The target is a DUF4352 domain-containing protein from the Terrabacteria group.

Target sequence: MAIFYKNQGFNLSTTNATTVLSINTSSVAIVKDIAVTNTGSNAVTLDMYVYDYSASTTYQFIHASVAGSCNGNAAQTVLNLEEGDAILAQSATVDVIKGVISYALLDRIGTNG

Starting antibody Fv, numbered sequentially along each chain: VH: QVQLVQSGAEVKKPGSSVKVSCKASGGSVSNFAFSWVRQAPGQGLEWMGWILVIIRFINYAQKFQGRVIITADESSNTAYMELNSLKSEDTAVYYCAKSPYRRLSPNILNHFLIFEIWGQGTMVTVSS VL: DIVLTQTPLSLPVSLGDQASISCRSSQSFLGSSGKNRLHWYLQKPGQSPKLLIYKVSNRASGVPDRFSGSGSGTDFTLKISRVEAEDLGVYFCSQEEPGFRATFGAGTKLELK

Structure prediction before any mutation:
Amino acid sequence: MAIFYKNQGFNLSTTNATTVLSINTSSVAIVKDIAVTNTGSNAVTLDMYVYDYSASTTYQFIHASVAGSCNGNAAQTVLNLEEGDAILAQSATVDVIKGVISYALLDRIGTNG
Amino acid sequence: QVQLVQSGAEVKKPGSSVKVSCKASGGSVSNFAFSWVRQAPGQGLEWMGWILVIIRFINYAQKFQGRVIITADESSNTAYMELNSLKSEDTAVYYCAKSPYRRLSPNILNHFLIFEIWGQGTMVTVSS
Amino acid sequence: DIVLTQTPLSLPVSLGDQASISCRSSQSFLGSSGKNRLHWYLQKPGQSPKLLIYKVSNRASGVPDRFSGSGSGTDFTLKISRVEAEDLGVYFCSQEEPGFRATFGAGTKLELK
């Protein structure tokens, strides 16, 4: 088993729900933090979802207003992502919500299967 | 009950684009998940992409990433697939298909890639 | 890189025969799901595909009980206990993959001898 400490940046460039982190079939992940910023002058609603692959189910865990010219943490609670899981994000305004996901990636014994 | 009716056959030149429509009846597209699947003459089925309309979550097959655009328009109750930069290899019948979707609670969506209802198909021919 | 391999590619039968069609996935998914997201479709000549079996063994509405599906891991089977004329056509297996993607097998043509 190998452990990698990673950051994943994102910019919400459409109003669609967008995958901002995806876990492959040989790994699991522990999401430590999701930092976001609103670079626009107006408050913007941020929605975030976790996709549980084994349950075929998407859970919304964030519906929050992010103040203009402001930054914060979208998730203060650790998220455990299993194989095939993903995090989605959505903003009503393009190109103003940017962020970084800080996570530990645990690769199951380097197997590909 | 739910039915999907697609736009008519199209003939296109290489390098152009096509936009195929899929109009739903017996339900609102805002409560659907759609896939687009194509079939070249004499060939098998090829999944192109999918949209979960309620949150506008869209995912494309890697082969079509950058060339395909999938959308839905709630006001006309219609889903769309646009394929750009057409080549002769894109000659195929294009199907839309509806997948199961359930809202278990306000923040929980259960969805699958099971193609339970199919449109009649749209033949797109790409020739010079 | 998931590939679904169907065998045989062509299956000549007489009416009333038993028929068995195989679908093998190139990769077994890891994790706690244990559930296989493998589905079967029938496409009759000149028609759109129709769902037959979902999640390995569940018959879709209106599908006769002469159709049954089984399997687990990487190996799956569709069986027809007594082939009827309306059963002729091409059978496709499909697998739901992590990352919100699907793959189809190449198809098995069920045809009269």

All structures and all effects of substitutions are computed predictions, not measurements.

Problem: Heavy Asn110 hydrogen-bonds to target Thr57 and to the backbone of target Ala55 and Ser56. What does heavy Asn110→Lys do to the starting design?

Solution: Predicted affinity is about the same, so the starting design remains the current lead. Lysine loses the bond to target Ser56 but keeps those to Ala55 and Thr57, which appears to be enough.

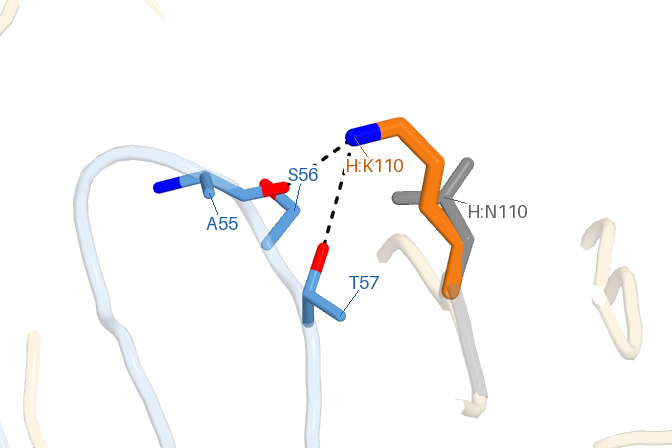
Heavy Asn110→Lys, with the old side chain in gray, the new one in orange, and target Ala55, Ser56 and Thr57 in blue. The close-ups each come from a single predicted structure, whose polar contacts are dashed; a bond that most other predictions lack is treated as absent in the text.

Problem: Light Phe29 rests against target Thr25, while light Ser33 has no lasting contact. How does a mutant with light Phe29→Tyr and light Ser33→Asp fare?

Solution: The modelled interface is essentially as good as before, and neither substitution is kept. Tyrosine touches target Tyr53 as well as Thr25, the aspartate finds no partner, and light Ser32 gains a backbone hydrogen bond with target Ser54. Extra contacts need not bring an advantage.

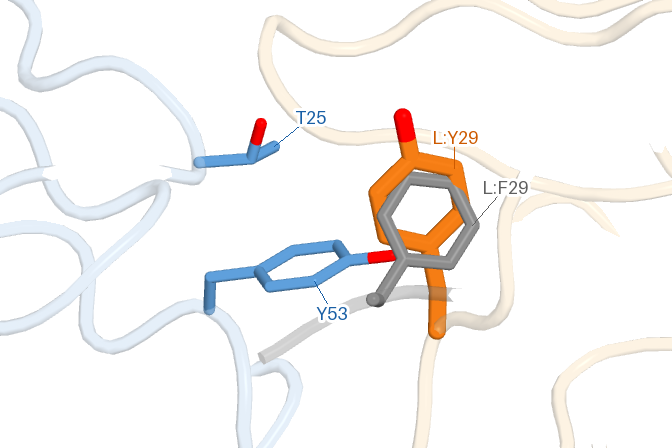
Light Phe29→Tyr beside target Thr25 and Tyr53.

Problem: Heavy Asn107 lies against target Gln60 and bonds to its backbone through both main chain and side chain. Heavy Leu109 pairs backbones with target Thr58. What follows from heavy Asn107→Thr with heavy Leu109→Asp?

Solution: The modelled interaction gets far weaker, and the mutant is dropped. No reliable pose emerges, so its contacts cannot be read. The pair may disturb the way heavy CDR3 runs along this target strand.

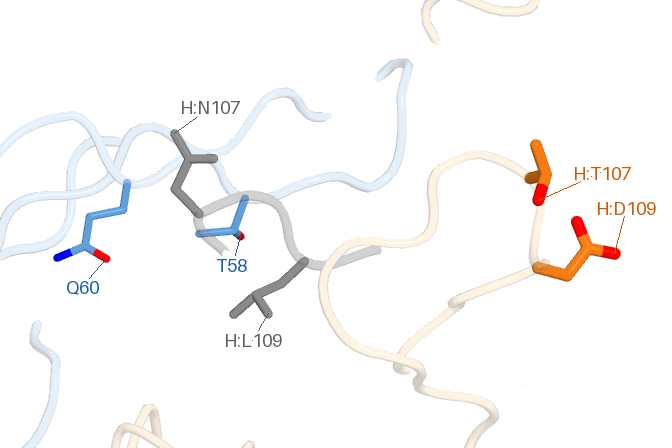
Heavy Asn107→Thr and Leu109→Asp laid onto the earlier design's pose, with target Thr58 and Gln60.

Problem: In CDR2, heavy Phe57 sits against target Ala17 and Leu88. What is the effect of heavy Phe57→Gln?

Solution: This substitution is expected to hurt, so phenylalanine stays. Glutamine still meets target Leu88 but loses Ala17, while light Phe29 picks up target Tyr53. A flexible polar amide probably covers this nonpolar patch less well than a ring.

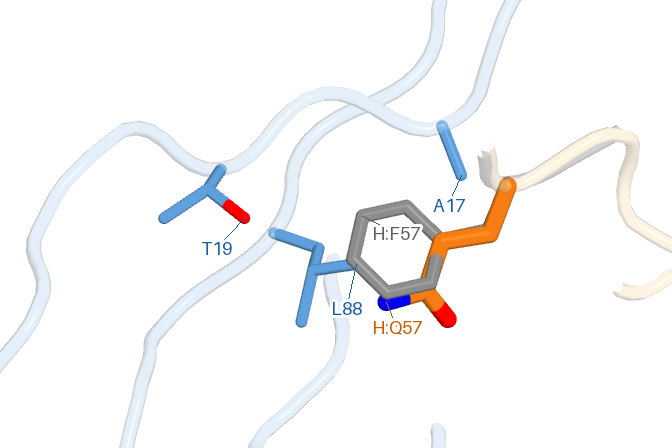
Heavy Phe57→Gln with target Ala17, Thr19 and Leu88.

Problem: Heavy Arg56 bonds to the backbone of target Thr15, touches Asn16 and pairs backbones with Ala17. Light Phe29 contacts target Thr25. What happens with heavy Arg56→Glu and light Phe29→Leu?

Solution: Predicted affinity is much lower, and the current lead stands. Glutamate keeps target Asn16 and Ala17 but loses the Thr15 bond, plausibly because it cannot donate a hydrogen bond to a backbone carbonyl as arginine can. The leucine has no stable contact, so either loss could be responsible.

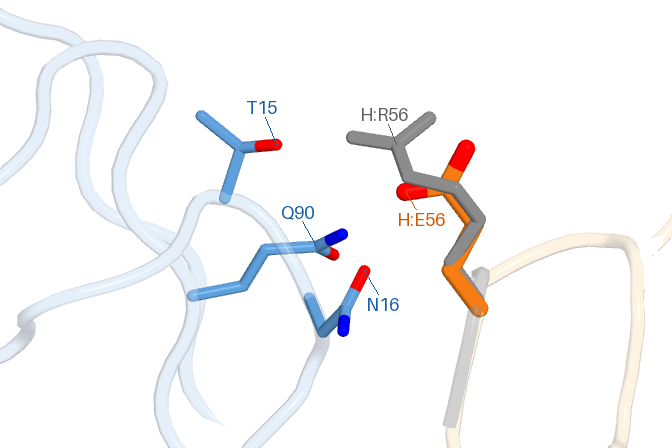
Heavy Arg56→Glu near target Thr15, Asn16 and Gln90.

Problem: Light Arg37 hydrogen-bonds to target Tyr51, Ser56 and the backbone of Tyr53, and also leans on Tyr53. How does light Arg37→Lys compare?

Solution: The modelled interface improves greatly, and this mutant becomes the current lead. Lysine keeps the same partners. Elsewhere, light Glu96 gains a hydrogen bond to target Tyr51, and heavy Ile55 loses touch with target Tyr49. The smaller charged tip may fit better here, leaving room for the glutamate to reach the tyrosine.

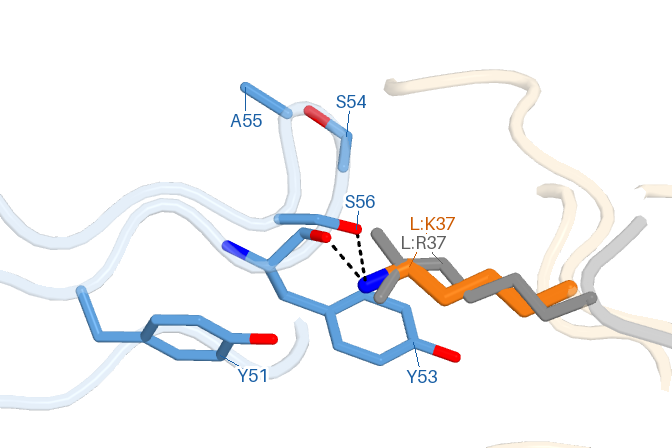
Light Arg37→Lys among target Tyr51, Tyr53, Ser54, Ala55 and Ser56.

Problem: Heavy Ile108 lies against target Tyr59, and light Gly31 just grazes target Glu83. What comes of heavy Ile108→Thr with light Gly31→Ser?

Solution: There is little change in predicted affinity, and the pair is not carried forward. Threonine still meets target Tyr59, the serine has no regular partner, and light Gln27 gains a hydrogen bond to target Thr25. Threonine branches like isoleucine, which may preserve the fit.

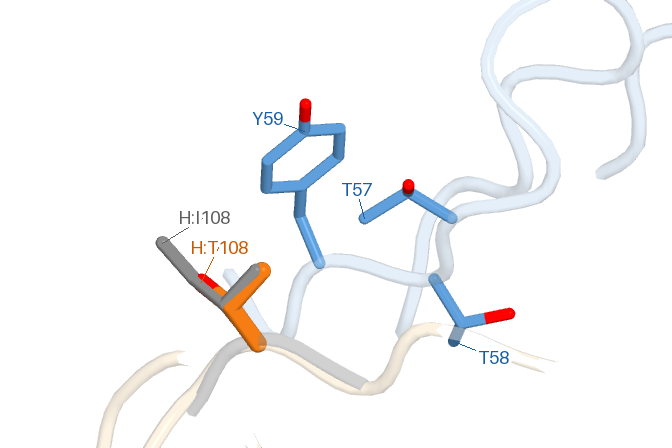
Heavy Ile108→Thr alongside target Thr57, Thr58 and Tyr59.

Problem: Heavy Asn107 still engages target Gln60 through backbone and side chain. What does heavy Asn107→Thr do alone?

Solution: The modelled interaction is about as strong as before, and asparagine is retained. Threonine gives up the side-chain hydrogen bond but keeps the backbone pairing and packing with target Gln60. This points to heavy Leu109→Asp, or the combination, as the cause of the earlier large loss, although the current lead has changed since then.

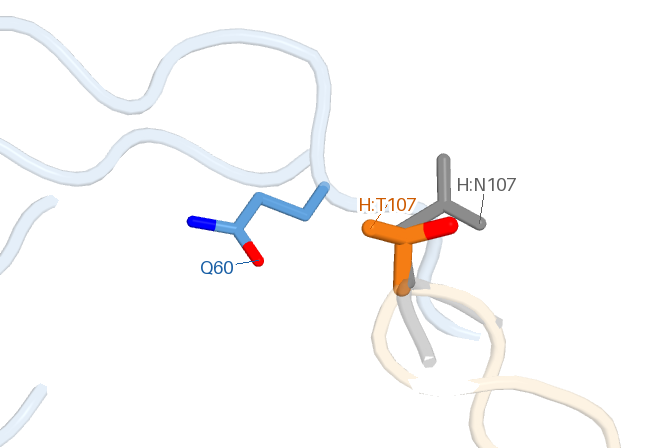
Heavy Asn107→Thr next to target Gln60.

Problem: Heavy His111 rests on target Tyr51, hydrogen-bonds to Thr58 and pairs backbones with Ser56. Light Pro98 nestles against target Thr25, Tyr53 and Gly84. How do heavy His111→Tyr and light Pro98→Leu fare together?

Solution: The modelled interface deteriorates, so both are discarded. The old contacts persist, with tyrosine adding packing against target Thr58 and leucine reaching target Asn24, so the contacts do not explain the result. Extra bulk or the loss of proline's rigidity might.

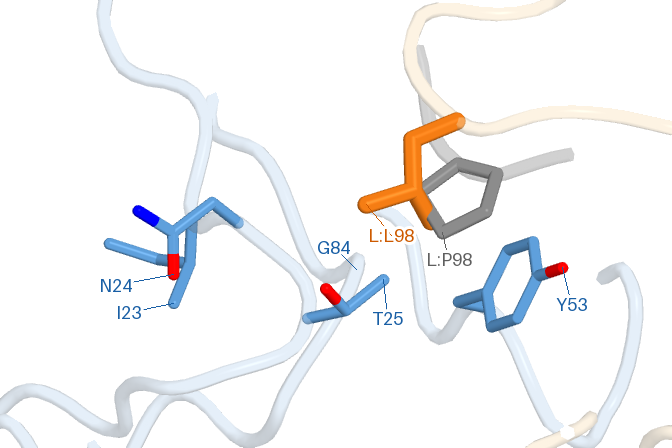
Light Pro98→Leu with target Asn24, Thr25, Tyr53 and Gly84.

Problem: Heavy Ile55 touches target Ala17 and uses its backbone to bond with Ala17 and Gln90. Heavy Phe57 now covers target Ala17, Thr18 and Leu88. What results from heavy Ile55→Thr with heavy Phe57→Trp?

Solution: Predicted affinity is lower, and the current lead is unchanged. Threonine keeps the backbone bonds but loses the packing. Tryptophan contacts target Ala17, Tyr51 and Leu88 and bonds to Thr19, but leaves Thr18. Meanwhile, light Phe100 loses target Ala86 and Leu88. The larger ring may displace that neighbor, though the threonine could share the blame.

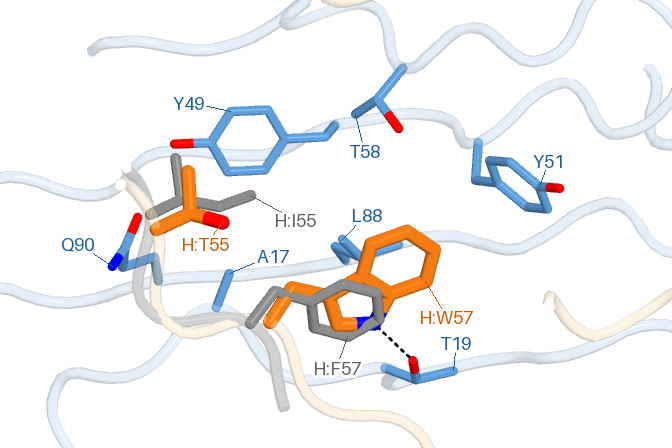
Heavy Phe57→Trp and Ile55→Thr amid target Ala17, Thr19, Tyr51, Leu88 and Gln90.

Problem: Heavy His111 engages target Tyr51, Ser56 and Thr58, and light Pro98 meets target Thr25, Tyr53 and Gly84. What about heavy His111→Ser with light Pro98→Lys?

Solution: The pair is expected to hurt badly and is set aside. Serine keeps only the backbone bond with target Ser56, and light Lys37 loses its bond to target Tyr51. The new lysine retains proline's partners and adds target Glu83, while light Ser32 pairs backbones with target Ser54. Lost support around target Tyr51 is a likely cause, but removing the proline may also matter.

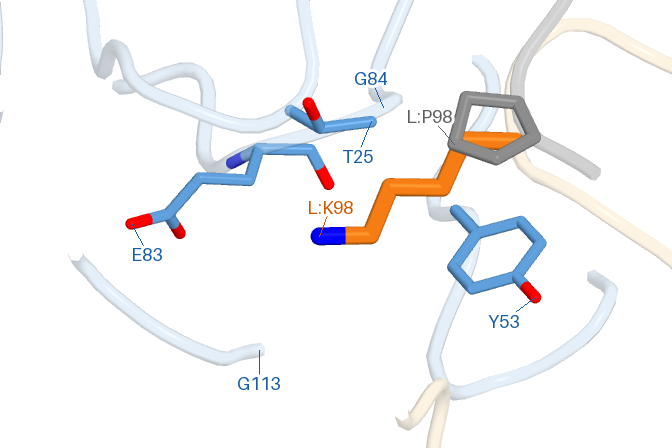
Light Pro98→Lys with target Thr25, Tyr53, Glu83 and Gly84.

Problem: Heavy Tyr101 has no persistent target contact, and light Gly99 only brushes target Ser22. What do heavy Tyr101→Phe and light Gly99→Asn do?

Solution: The modelled interaction gets stronger, and both substitutions join light Lys37 in the current lead. The contacts offer no explanation, since phenylalanine stays clear of the target and asparagine merely skims target Ser22. An indirect effect on the shape of the CDR3 loops is possible.

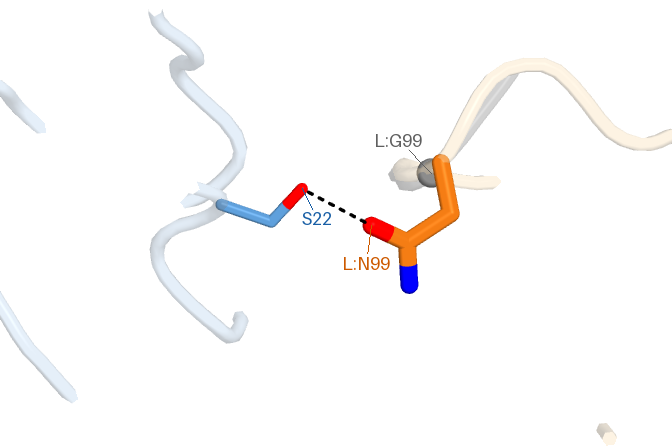
Light Gly99→Asn near target Ser22.

Problem: Heavy Asn110 now hydrogen-bonds to target Thr57 and the backbone of Ser56. What is the effect of heavy Asn110→Glu?

Solution: The modelled interface deteriorates sharply, and the mutant is rejected. The pose shifts, with glutamate touching and bonding to target Thr14 and Asn16 instead. Heavy Ile55 loses its backbone pairing with target Ala17, and heavy Arg56 loses its bond to target Thr15 and its packing against Asn16. Since lysine is tolerated here, the original site probably suits a hydrogen-bond donor better than a negatively charged acceptor.

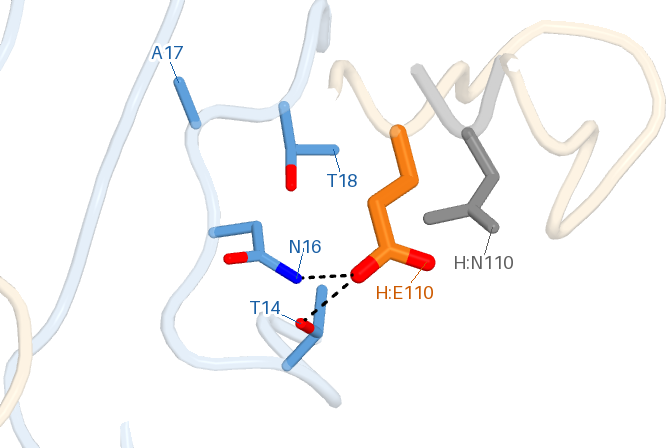
Heavy Asn110→Glu with target Thr14, Asn16, Ala17 and Thr18, the old binder laid onto the new pose.

Problem: Heavy Phe57 covers target Ala17, Thr18 and Leu88, whereas light Ser33 lacks a steady partner. How does heavy Phe57→Gln fare alongside light Ser33→Lys?

Solution: Predicted affinity is lower, and neither is adopted. Glutamine touches target Ala17 and Leu88 but loses Thr18, and the lysine reaches target Ser54. The result echoes that for glutamine alone, suggesting that the missing ring is again the cost.

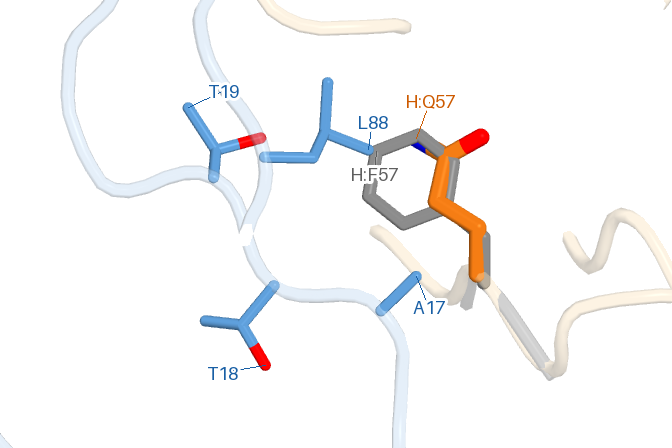
Heavy Phe57→Gln against target Ala17, Thr18, Thr19 and Leu88.

Problem: With heavy Asn110 bonded to target Ser56 and Thr57, what does heavy Asn110→Lys do in the current lead?

Solution: It is expected neither to help nor to hurt, so asparagine stays. Lysine holds target Thr57 and bonds to the backbone of Ala55 in place of Ser56, again suggesting that either donor can serve.

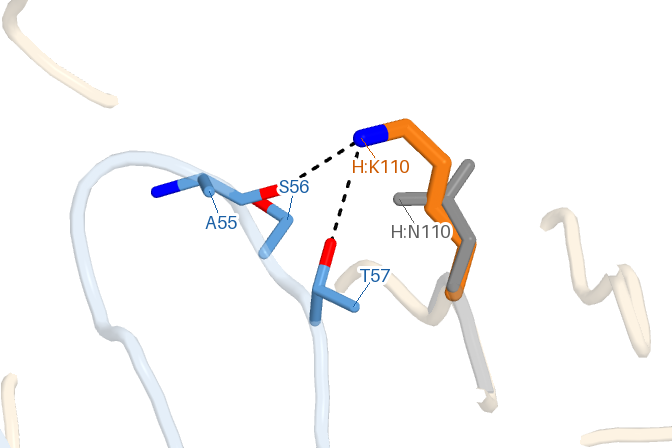
Heavy Asn110→Lys beside target Ala55, Ser56 and Thr57.

Problem: Heavy Phe32 makes no sustained target contact, and light Asn99 grazes target Ser22. What follows from heavy Phe32→Tyr with the reversal light Asn99→Gly?

Solution: Predicted affinity hardly moves, and the current lead is kept. The tyrosine finds no partner, and glycine brushes target Ser22. This hints that heavy Phe101 matters more than light Asn99 in the earlier gain, but the accompanying substitution prevents a clean assignment.

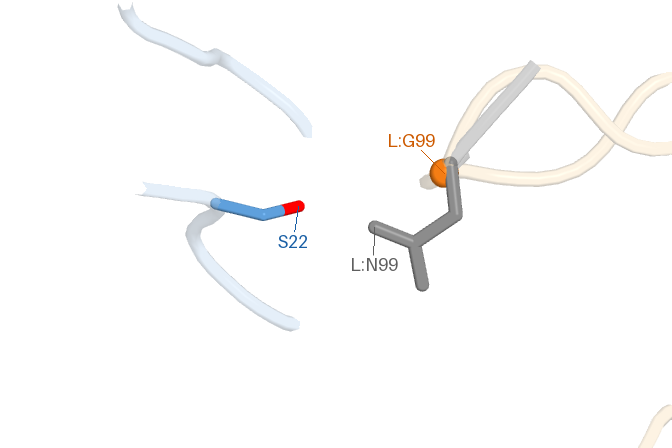
Light Asn99→Gly near target Ser22.

Problem: Light Gly31 now has no regular contact with the target. What does light Gly31→Ser do by itself?

Solution: The modelled interaction stays about level, and glycine remains. Serine settles against target Ser54, but this small loop contact apparently adds little.

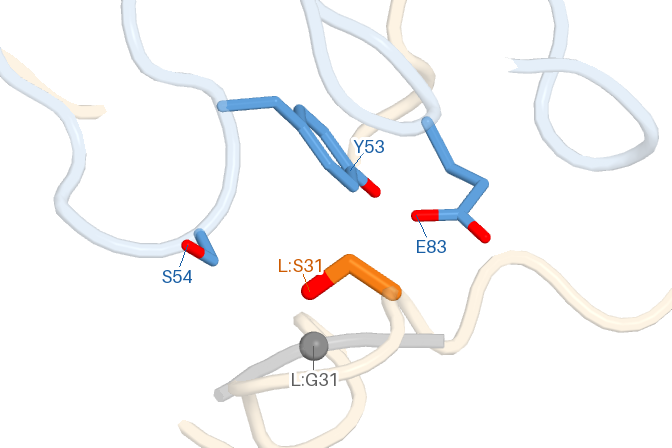
Light Gly31→Ser with target Tyr53, Ser54 and Glu83.

The best design overall carries light Arg37→Lys, heavy Tyr101→Phe and light Gly99→Asn, and its predicted affinity is far higher than that of the starting design.

Final sequence: VH: QVQLVQSGAEVKKPGSSVKVSCKASGGSVSNFAFSWVRQAPGQGLEWMGWILVIIRFINYAQKFQGRVIITADESSNTAYMELNSLKSEDTAVYYCAKSPFRRLSPNILNHFLIFEIWGQGTMVTVSS VL: DIVLTQTPLSLPVSLGDQASISCRSSQSFLGSSGKNKLHWYLQKPGQSPKLLIYKVSNRASGVPDRFSGSGSGTDFTLKISRVEAEDLGVYFCSQEEPNFRATFGAGTKLELK

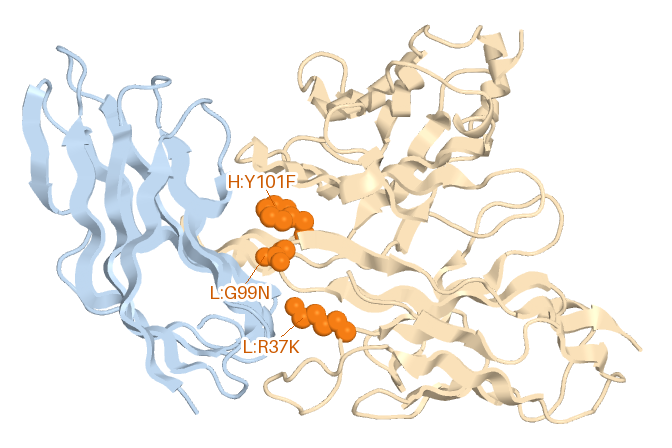
The whole final complex, with the target in pale blue, the binder in pale orange and the side chains that differ from the start as orange spheres.

The predictions favor a binder that surrounds target Tyr51 and Tyr53. The clearest preference is for lysine over arginine at light position 37, where it bonds to both tyrosines and to target Ser56. Heavy His111 and light Phe100 lie against target Tyr51, while light Phe29, Glu96 and Pro98 meet target Tyr53. Keeping heavy His111 and light Pro98 is favored, although they are only ever replaced together.

Heavy CDR3 positions 107, 109 and 111 pair backbones with the target strand from Ser56 to Gln60. Threonine is tolerated at heavy 107 or 108, and heavy 110 appears to want a donor such as asparagine or lysine. In heavy CDR2, the predictions favor nonpolar Ile55 and Phe57 at the patch around target Ala17 and Leu88, with Arg56 donating hydrogen bonds to the neighboring target loop. Heavy Phe101 and light Asn99 are favored as a pair despite scarcely meeting the target.

The predictions argue against glutamate at heavy 110 and glutamine at heavy 57. With less certainty, because the evidence comes from paired substitutions, they also disfavor acidic residues at heavy 56 and 109, threonine at heavy 55 and tryptophan at heavy 57. Extra light-chain contacts with target Ser54 bring no evident gain in predicted affinity.